Interviewer: The target is a response regulator from Sulfuricurvum sp.

Target sequence: MMRILIAEDEEYNQMVVQTMIELLYPEVEVLMVSNGAEALDKLKTEAFDLVLSDVDMPLMNGYELVSEVKALGLNVPMICVTAFAISGDKEKLLMHGFERYISKPIDMDDMKLILDPYLLPAGIE

Starting binder sequence: MSELERKFEAEFKRLFKAEFAHIMASGREKLGRPISKKQERKLRKIARGNVGFNISKKKEAAARQ

All structures and binding changes here are computed predictions, not measurements.

The first step is Asn50→Met in the binder's second helix, where the asparagine rests against target Val16 and Pro105. Does it raise binding?

Designer: It doesn't; predicted binding falls sharply, and the binder has no reliable placement on the target. Although both neighbours are nonpolar, the site may need a short side chain or an amide that can form hydrogen bonds. The starting binder remains the parent sequence, the one each new variant is built on.

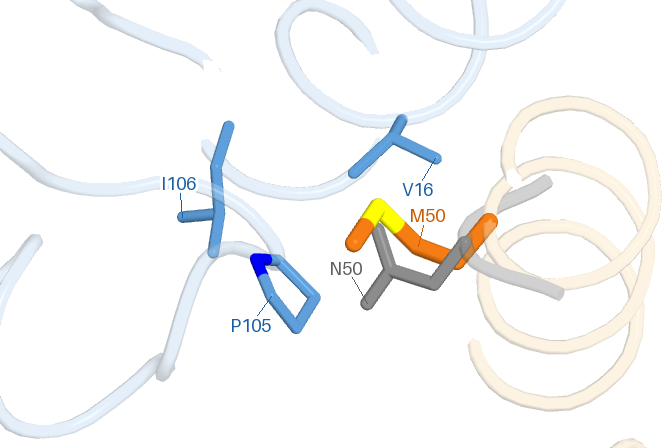
Binder Asn50→Met overlaid on the parent pose near target Val16, Pro105 and Ile106, with the old side chain gray, the new one orange and target residues blue. These views use one predicted model apiece and draw its polar contacts as dashes; only those that persist from model to model count as bonds in the text.

Interviewer: Consider Leu31→Phe in the first helix, where the leucine just grazes target Leu23. Does it raise, lower or preserve binding?

Designer: It lowers predicted binding greatly, and no convincing complex emerges. A broad, rigid ring may not fit where leucine does, so a light contact need not mean spare room. Leu31 stays.

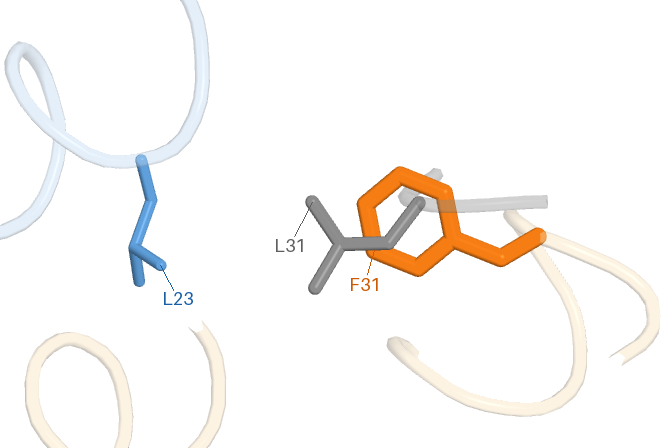
Binder Leu31→Phe overlaid on the parent pose beside target Leu23.

Interviewer: In the second helix, binder Lys42 lies against target Thr19 and Leu23, and binder Asn50 against target Val16 and Pro105. Is complex formation favoured or disfavoured by Lys42→Gln together with Asn50→Tyr?

Designer: Strongly disfavoured in the prediction, with no dependable pose, so neither is kept. Tyrosine may repeat methionine's trouble with size at position 50, but this step cannot separate the two substitutions.

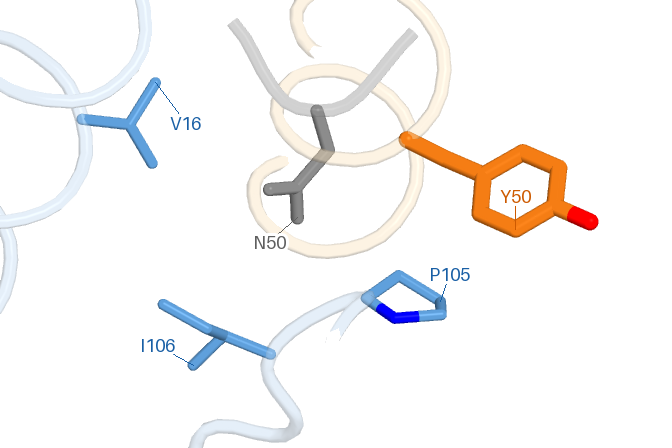
Binder Asn50→Tyr with target Val16, Pro105 and Ile106.

Interviewer: Binder Gly52, in the second helix, brushes target Tyr12. Does Gly52→Asp impair binding?

Designer: Yes, predicted binding is severely impaired, and the binder's position becomes uncertain. A carboxylate beside that aromatic ring might lose water without gaining a charged partner. The parent sequence keeps glycine.

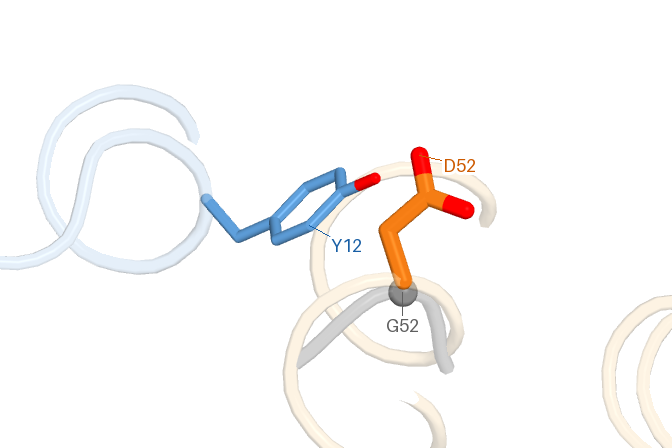
Binder Gly52→Asp overlaid on the parent pose beside target Tyr12.

Interviewer: Return to binder Lys42, against target Thr19 and Leu23. Say whether Lys42→Met raises binding.

Designer: It does, in the prediction. Methionine keeps both contacts and adds target Glu22, while binder Lys45 now reaches target Thr19. This patch probably values lysine's long carbon chain more than its charge, and methionine offers similar reach with a nonpolar end. Met42 enters the parent sequence.

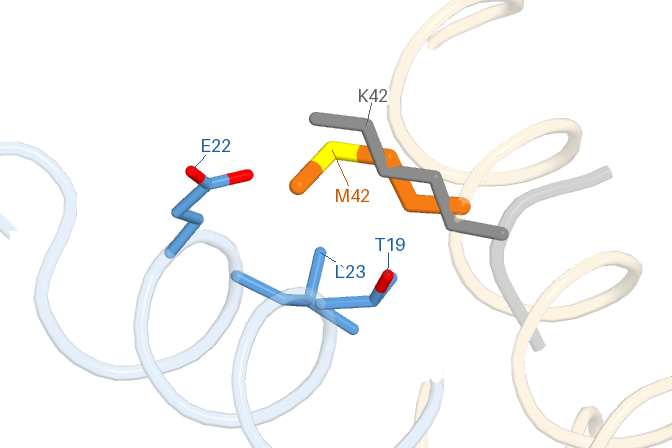
Binder Lys42→Met with target Thr19, Glu22 and Leu23.

Interviewer: One turn along, binder Lys45 now lies across target Met15 and Thr19. Does Lys45→Arg raise, lower or preserve binding?

Designer: It lowers modelled binding steeply, leaving no trustworthy pose. The charge is unchanged, so arginine's wider, flat tip may be the difficulty, though the contacts don't explain so large a loss. Lys45 stays.

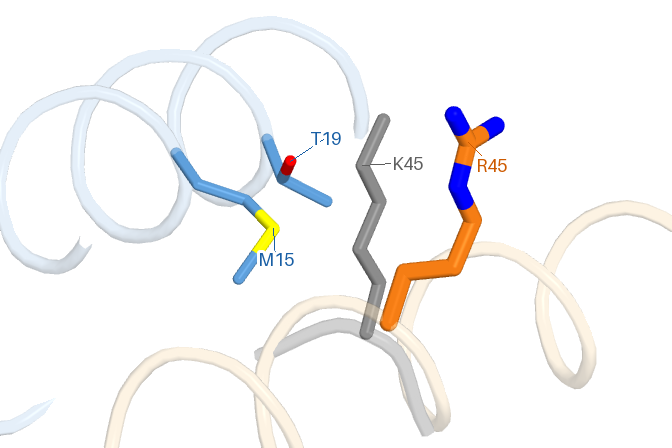
Binder Lys45→Arg overlaid on the parent pose near target Met15 and Thr19.

Interviewer: In the first helix, binder Lys30 touches target Met108, Asp109 and Lys112, forming a salt bridge with the aspartate. Is complex formation favoured or disfavoured by Lys30→Asn?

Designer: Disfavoured, as modelled. Asparagine touches target Leu24 and Lys112, but the salt bridge is gone and the binder shifts. Binder Met42 trades target Glu22 and Leu23 for Met15, binder Ile46 gains target Met15 and Val16, and binder Leu43 leaves target Met108. A polar link to target Asp109 may help hold the helices in register. The substitution is dropped.

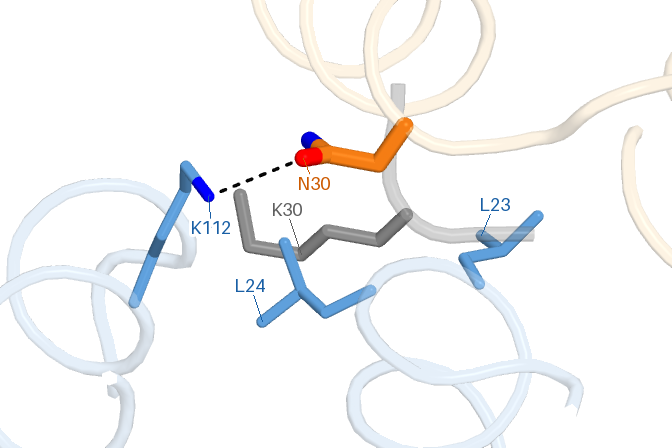
Binder Lys30→Asn, with the parent overlaid on the variant's pose, near target Leu23, Leu24 and Lys112.

Interviewer: Binder Phe53, in the second helix, sits against target Glu10 and Asn13. Does Phe53→Asp impair binding?

Designer: Yes, computed binding drops heavily, with no settled complex. Aspartate removes the ring's broad surface and brings a negative charge toward target Glu10, and both probably hurt. The parent sequence is unchanged.

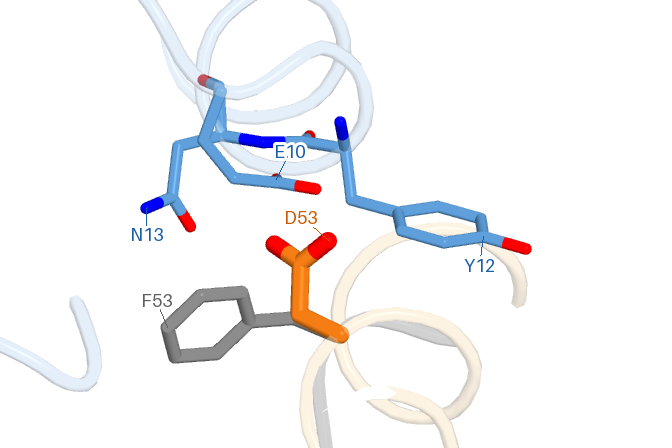
Binder Phe53→Asp overlaid on the parent pose near target Glu10, Tyr12 and Asn13.

Interviewer: Take the same phenylalanine, still against target Glu10 and Asn13. Say whether Phe53→Trp raises binding.

Designer: It does, according to the prediction. Tryptophan retains those neighbours and extends to target Tyr12, Ala83, Lys104 and Pro105, although binder Ser56 loses touch with target Tyr12. The larger ring seems to bridge the target's helix and nearby loops. Trp53 is carried forward.

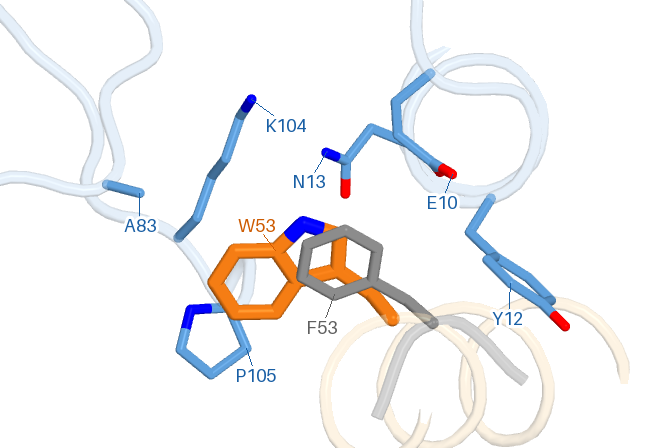
Binder Phe53→Trp with target Glu10, Tyr12, Asn13, Ala83, Lys104 and Pro105.

Interviewer: Consider Trp53→Gln, replacing the ring that spans that helix and those loops. Does it raise, lower or preserve binding?

Designer: It lowers predicted binding by a wide margin, and the binder cannot be placed with confidence. Glutamine can form hydrogen bonds, but it presumably covers too little of this surface to replace the ring. Trp53 stays.

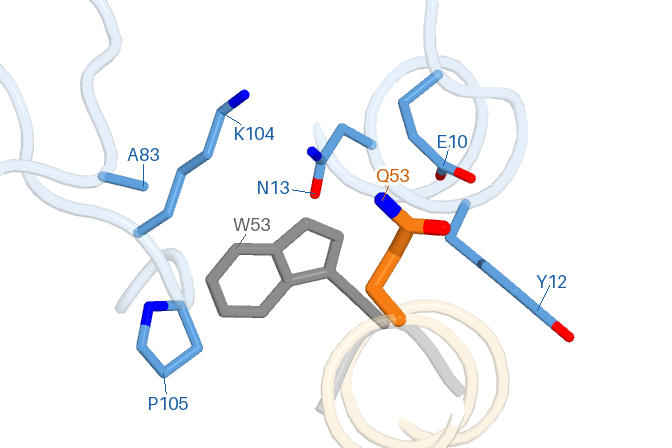
Binder Trp53→Gln overlaid on the parent pose near target Glu10, Tyr12, Asn13, Ala83, Lys104 and Pro105.

Interviewer: In the second helix, binder Gln39 meets target Leu23, while binder Gly49 skims target Tyr12, Met15 and Val16. Is complex formation favoured or disfavoured by Gln39→Phe with Gly49→Tyr?

Designer: Heavily disfavoured in the model, with no reliable arrangement of the pair. Glycine may let the helices approach closely where tyrosine would wedge them apart, but the phenylalanine could also be responsible. Neither is kept.

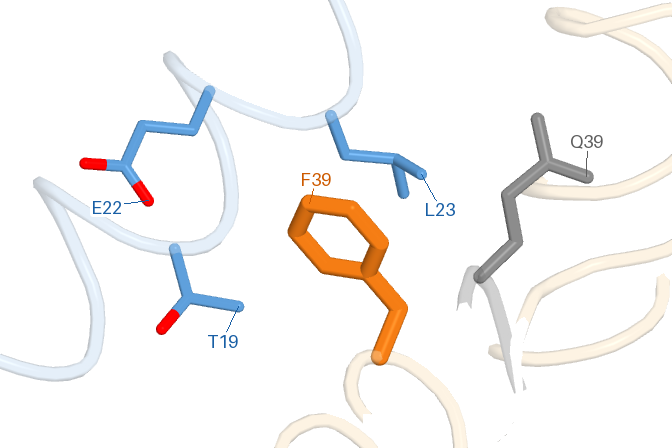
Binder Gln39→Phe with target Thr19, Glu22 and Leu23.

Interviewer: Binder Glu29, in the first helix, sits near the similarly charged target Asp109. Does Glu29→Lys impair binding?

Designer: No; predicted binding is left about the same. Lysine makes no lasting target contact, though binder Lys30 picks up target Met108 and binder Ser56 regains target Tyr12. Water may already screen the two acids, leaving little repulsion to relieve. The parent sequence keeps Glu29 at this step.

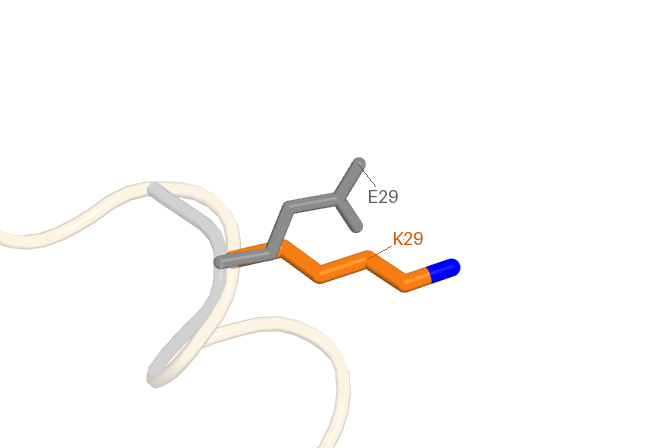
Binder Glu29→Lys, with no target residue near enough to be drawn.

Interviewer: Binder Met42 lies along target Thr19, Glu22 and Leu23. Say whether Met42→Val raises binding.

Designer: It doesn't; expected binding is far lower, and no clear pose remains. Being nonpolar is apparently not enough here. Valine lacks the reach of methionine or lysine, and its branching next to the backbone suits a helix less well. Met42 stays.

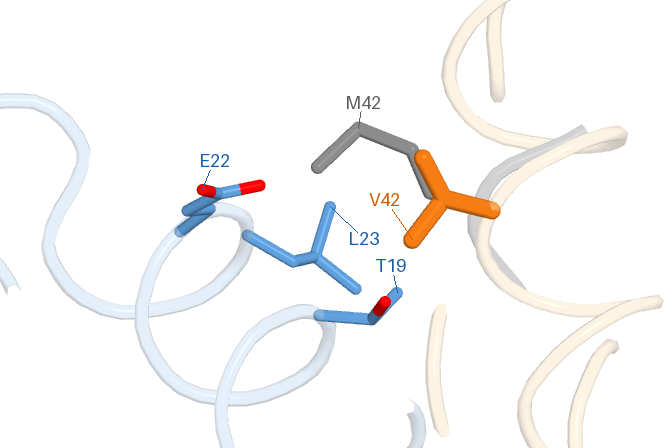
Binder Met42→Val with target Thr19, Glu22 and Leu23.

Interviewer: Consider Gly27→Asn in the first helix, where the glycine lightly touches target Met108. Does it raise, lower or preserve binding?

Designer: It lowers computed binding. Asparagine still only grazes that methionine, while binder Ser26 loses its hydrogen bond to target Asp109, binder Glu29 moves away from the same aspartate, and binder Lys30 loses target Lys112. The added side chain may nudge this stretch of helix off the target. Gly27 stays.

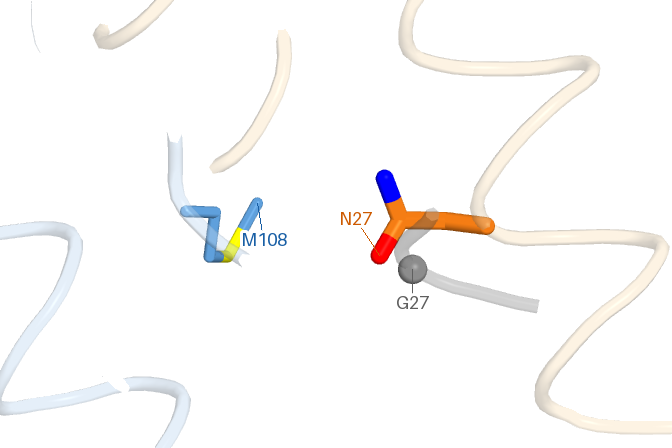
Binder Gly27→Asn with target Met108.

Interviewer: Binder Ile46, in the second helix, presses against target Thr19 and Met20. Is complex formation favoured or disfavoured by Ile46→Ser?

Designer: It is predicted to be strongly disfavoured, with no credible docking. A small, polar serine probably leaves a gap in the middle of the hydrophobic contact. The parent sequence keeps Ile46.

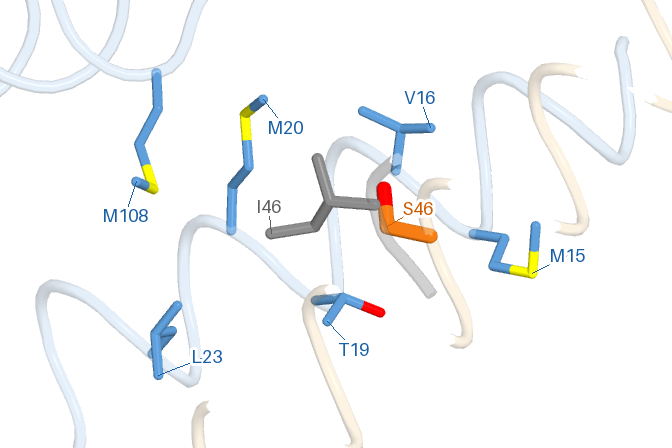
Binder Ile46→Ser overlaid on the parent pose near target Met15, Val16, Thr19, Met20, Leu23 and Met108.

Interviewer: Binder Lys30 currently touches target Lys112 and forms its salt bridge with target Asp109. Does Lys30→His impair binding?

Designer: No, it improves predicted binding. Histidine forms a hydrogen bond with target Asp109 and stays against target Lys112, while binder Ser26 gains contact with target Met108. Unlike asparagine, it preserves a link to the aspartate, and being mostly neutral, it may sit more comfortably than lysine beside a positive neighbour. His30 joins the parent sequence.

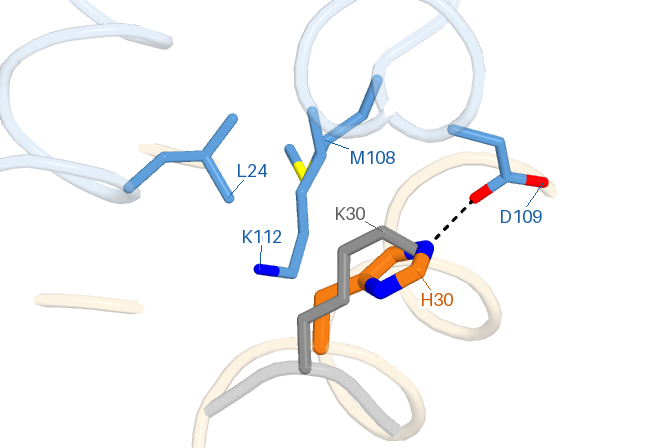
Binder Lys30→His with target Leu24, Met108, Asp109 and Lys112.

Interviewer: In the first helix, binder Ile23 has no consistent target contact, and binder Glu29 remains near target Asp109. Say whether Ile23→Val with Glu29→Lys raises binding.

Designer: It does, as modelled, and both are carried forward. Valine just reaches target Met108, and lysine just reaches target Asp109. A closer fit and less charge repulsion could contribute, but such faint contacts explain little. Glu29→Lys alone was about neutral in an earlier parent sequence, and valine has no separate test, so neither can take the credit.

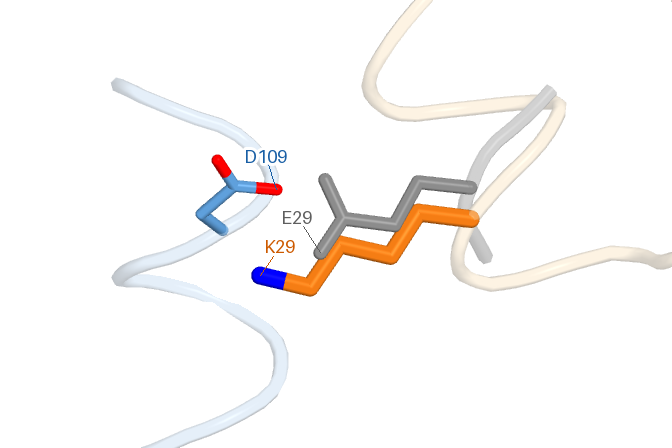
Binder Glu29→Lys with target Asp109.

Interviewer: Consider Gly52→Ile with Trp53→Gln. The glycine brushes target Tyr12, and the tryptophan covers target Tyr12, Asn13, Ala83, Lys104 and Pro105. Does the pair raise, lower or preserve binding?

Designer: It lowers predicted binding. Isoleucine settles against target Tyr12, and glutamine touches that tyrosine and hydrogen-bonds to target Asn13, but the ring's loop contacts vanish. Binder His30 gains target Leu24, while binder Asn50 loses target Val16. Losing the ring is the likely cost. The drop is milder than with Trp53→Gln alone, which could reflect either the isoleucine or the changed parent sequence. Neither substitution is kept.

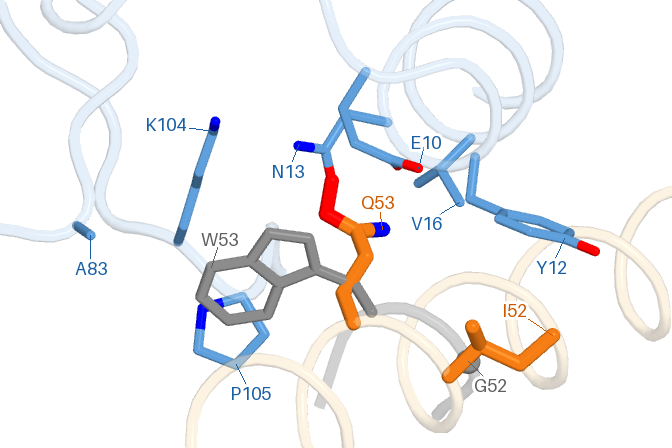
Binder Gly52→Ile and Trp53→Gln with target Glu10, Tyr12, Asn13, Val16, Ala83, Lys104 and Pro105.

Interviewer: Which design comes out best overall?

Designer: The one carrying Ile23→Val, Glu29→Lys, Lys30→His, Lys42→Met and Phe53→Trp. Its predicted binding is far better than the starting binder's, and its interface is modelled with confidence.

Its sequence is: MSELERKFEAEFKRLFKAEFAHVMASGRKHLGRPISKKQERMLRKIARGNVGWNISKKKEAAARQ

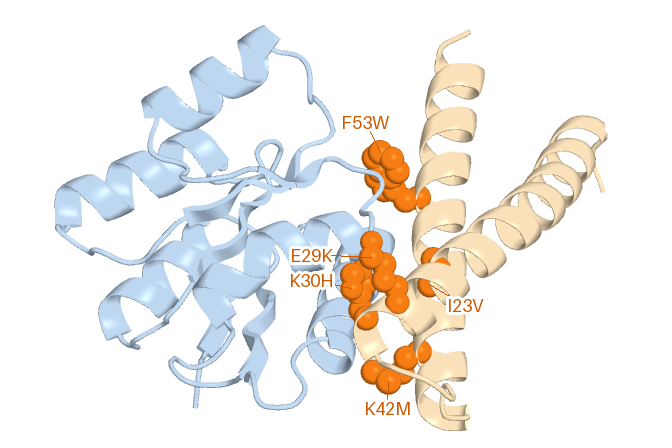
The whole final complex, with the target pale blue, the binder pale orange and side chains that differ from the start as orange spheres.

Interviewer: What does this target want from a binder?

Designer: The predictions favour a second helix that lays nonpolar surface along target Met15, Thr19, Met20 and Leu23. On the binder, that means a long, flexible methionine at 42, a bulky hydrophobic residue such as isoleucine at 46, and lysine rather than arginine at 45. They also favour a large aromatic at 53, with tryptophan reaching from target Tyr12 and Asn13 to the loops. Position 50 seems to need a compact polar residue: in the final model, its asparagine touches target Val16 and hydrogen-bonds to the backbone of target Ile106.

On the first helix, the predictions favour hydrogen-bonding partners for the target's acids, with binder His22 meeting target Asp107, and binder Ser26 and His30 meeting target Asp109. Of those binder positions, only 30 is tested by substitution.

They argue against shortening the binder's side chains at 42, 46 or 53, placing aspartate at 52 or 53, and adding bulk at 27, 31 or 50. Bulk at 39 or 49 is also suspect, though that evidence comes from a paired substitution.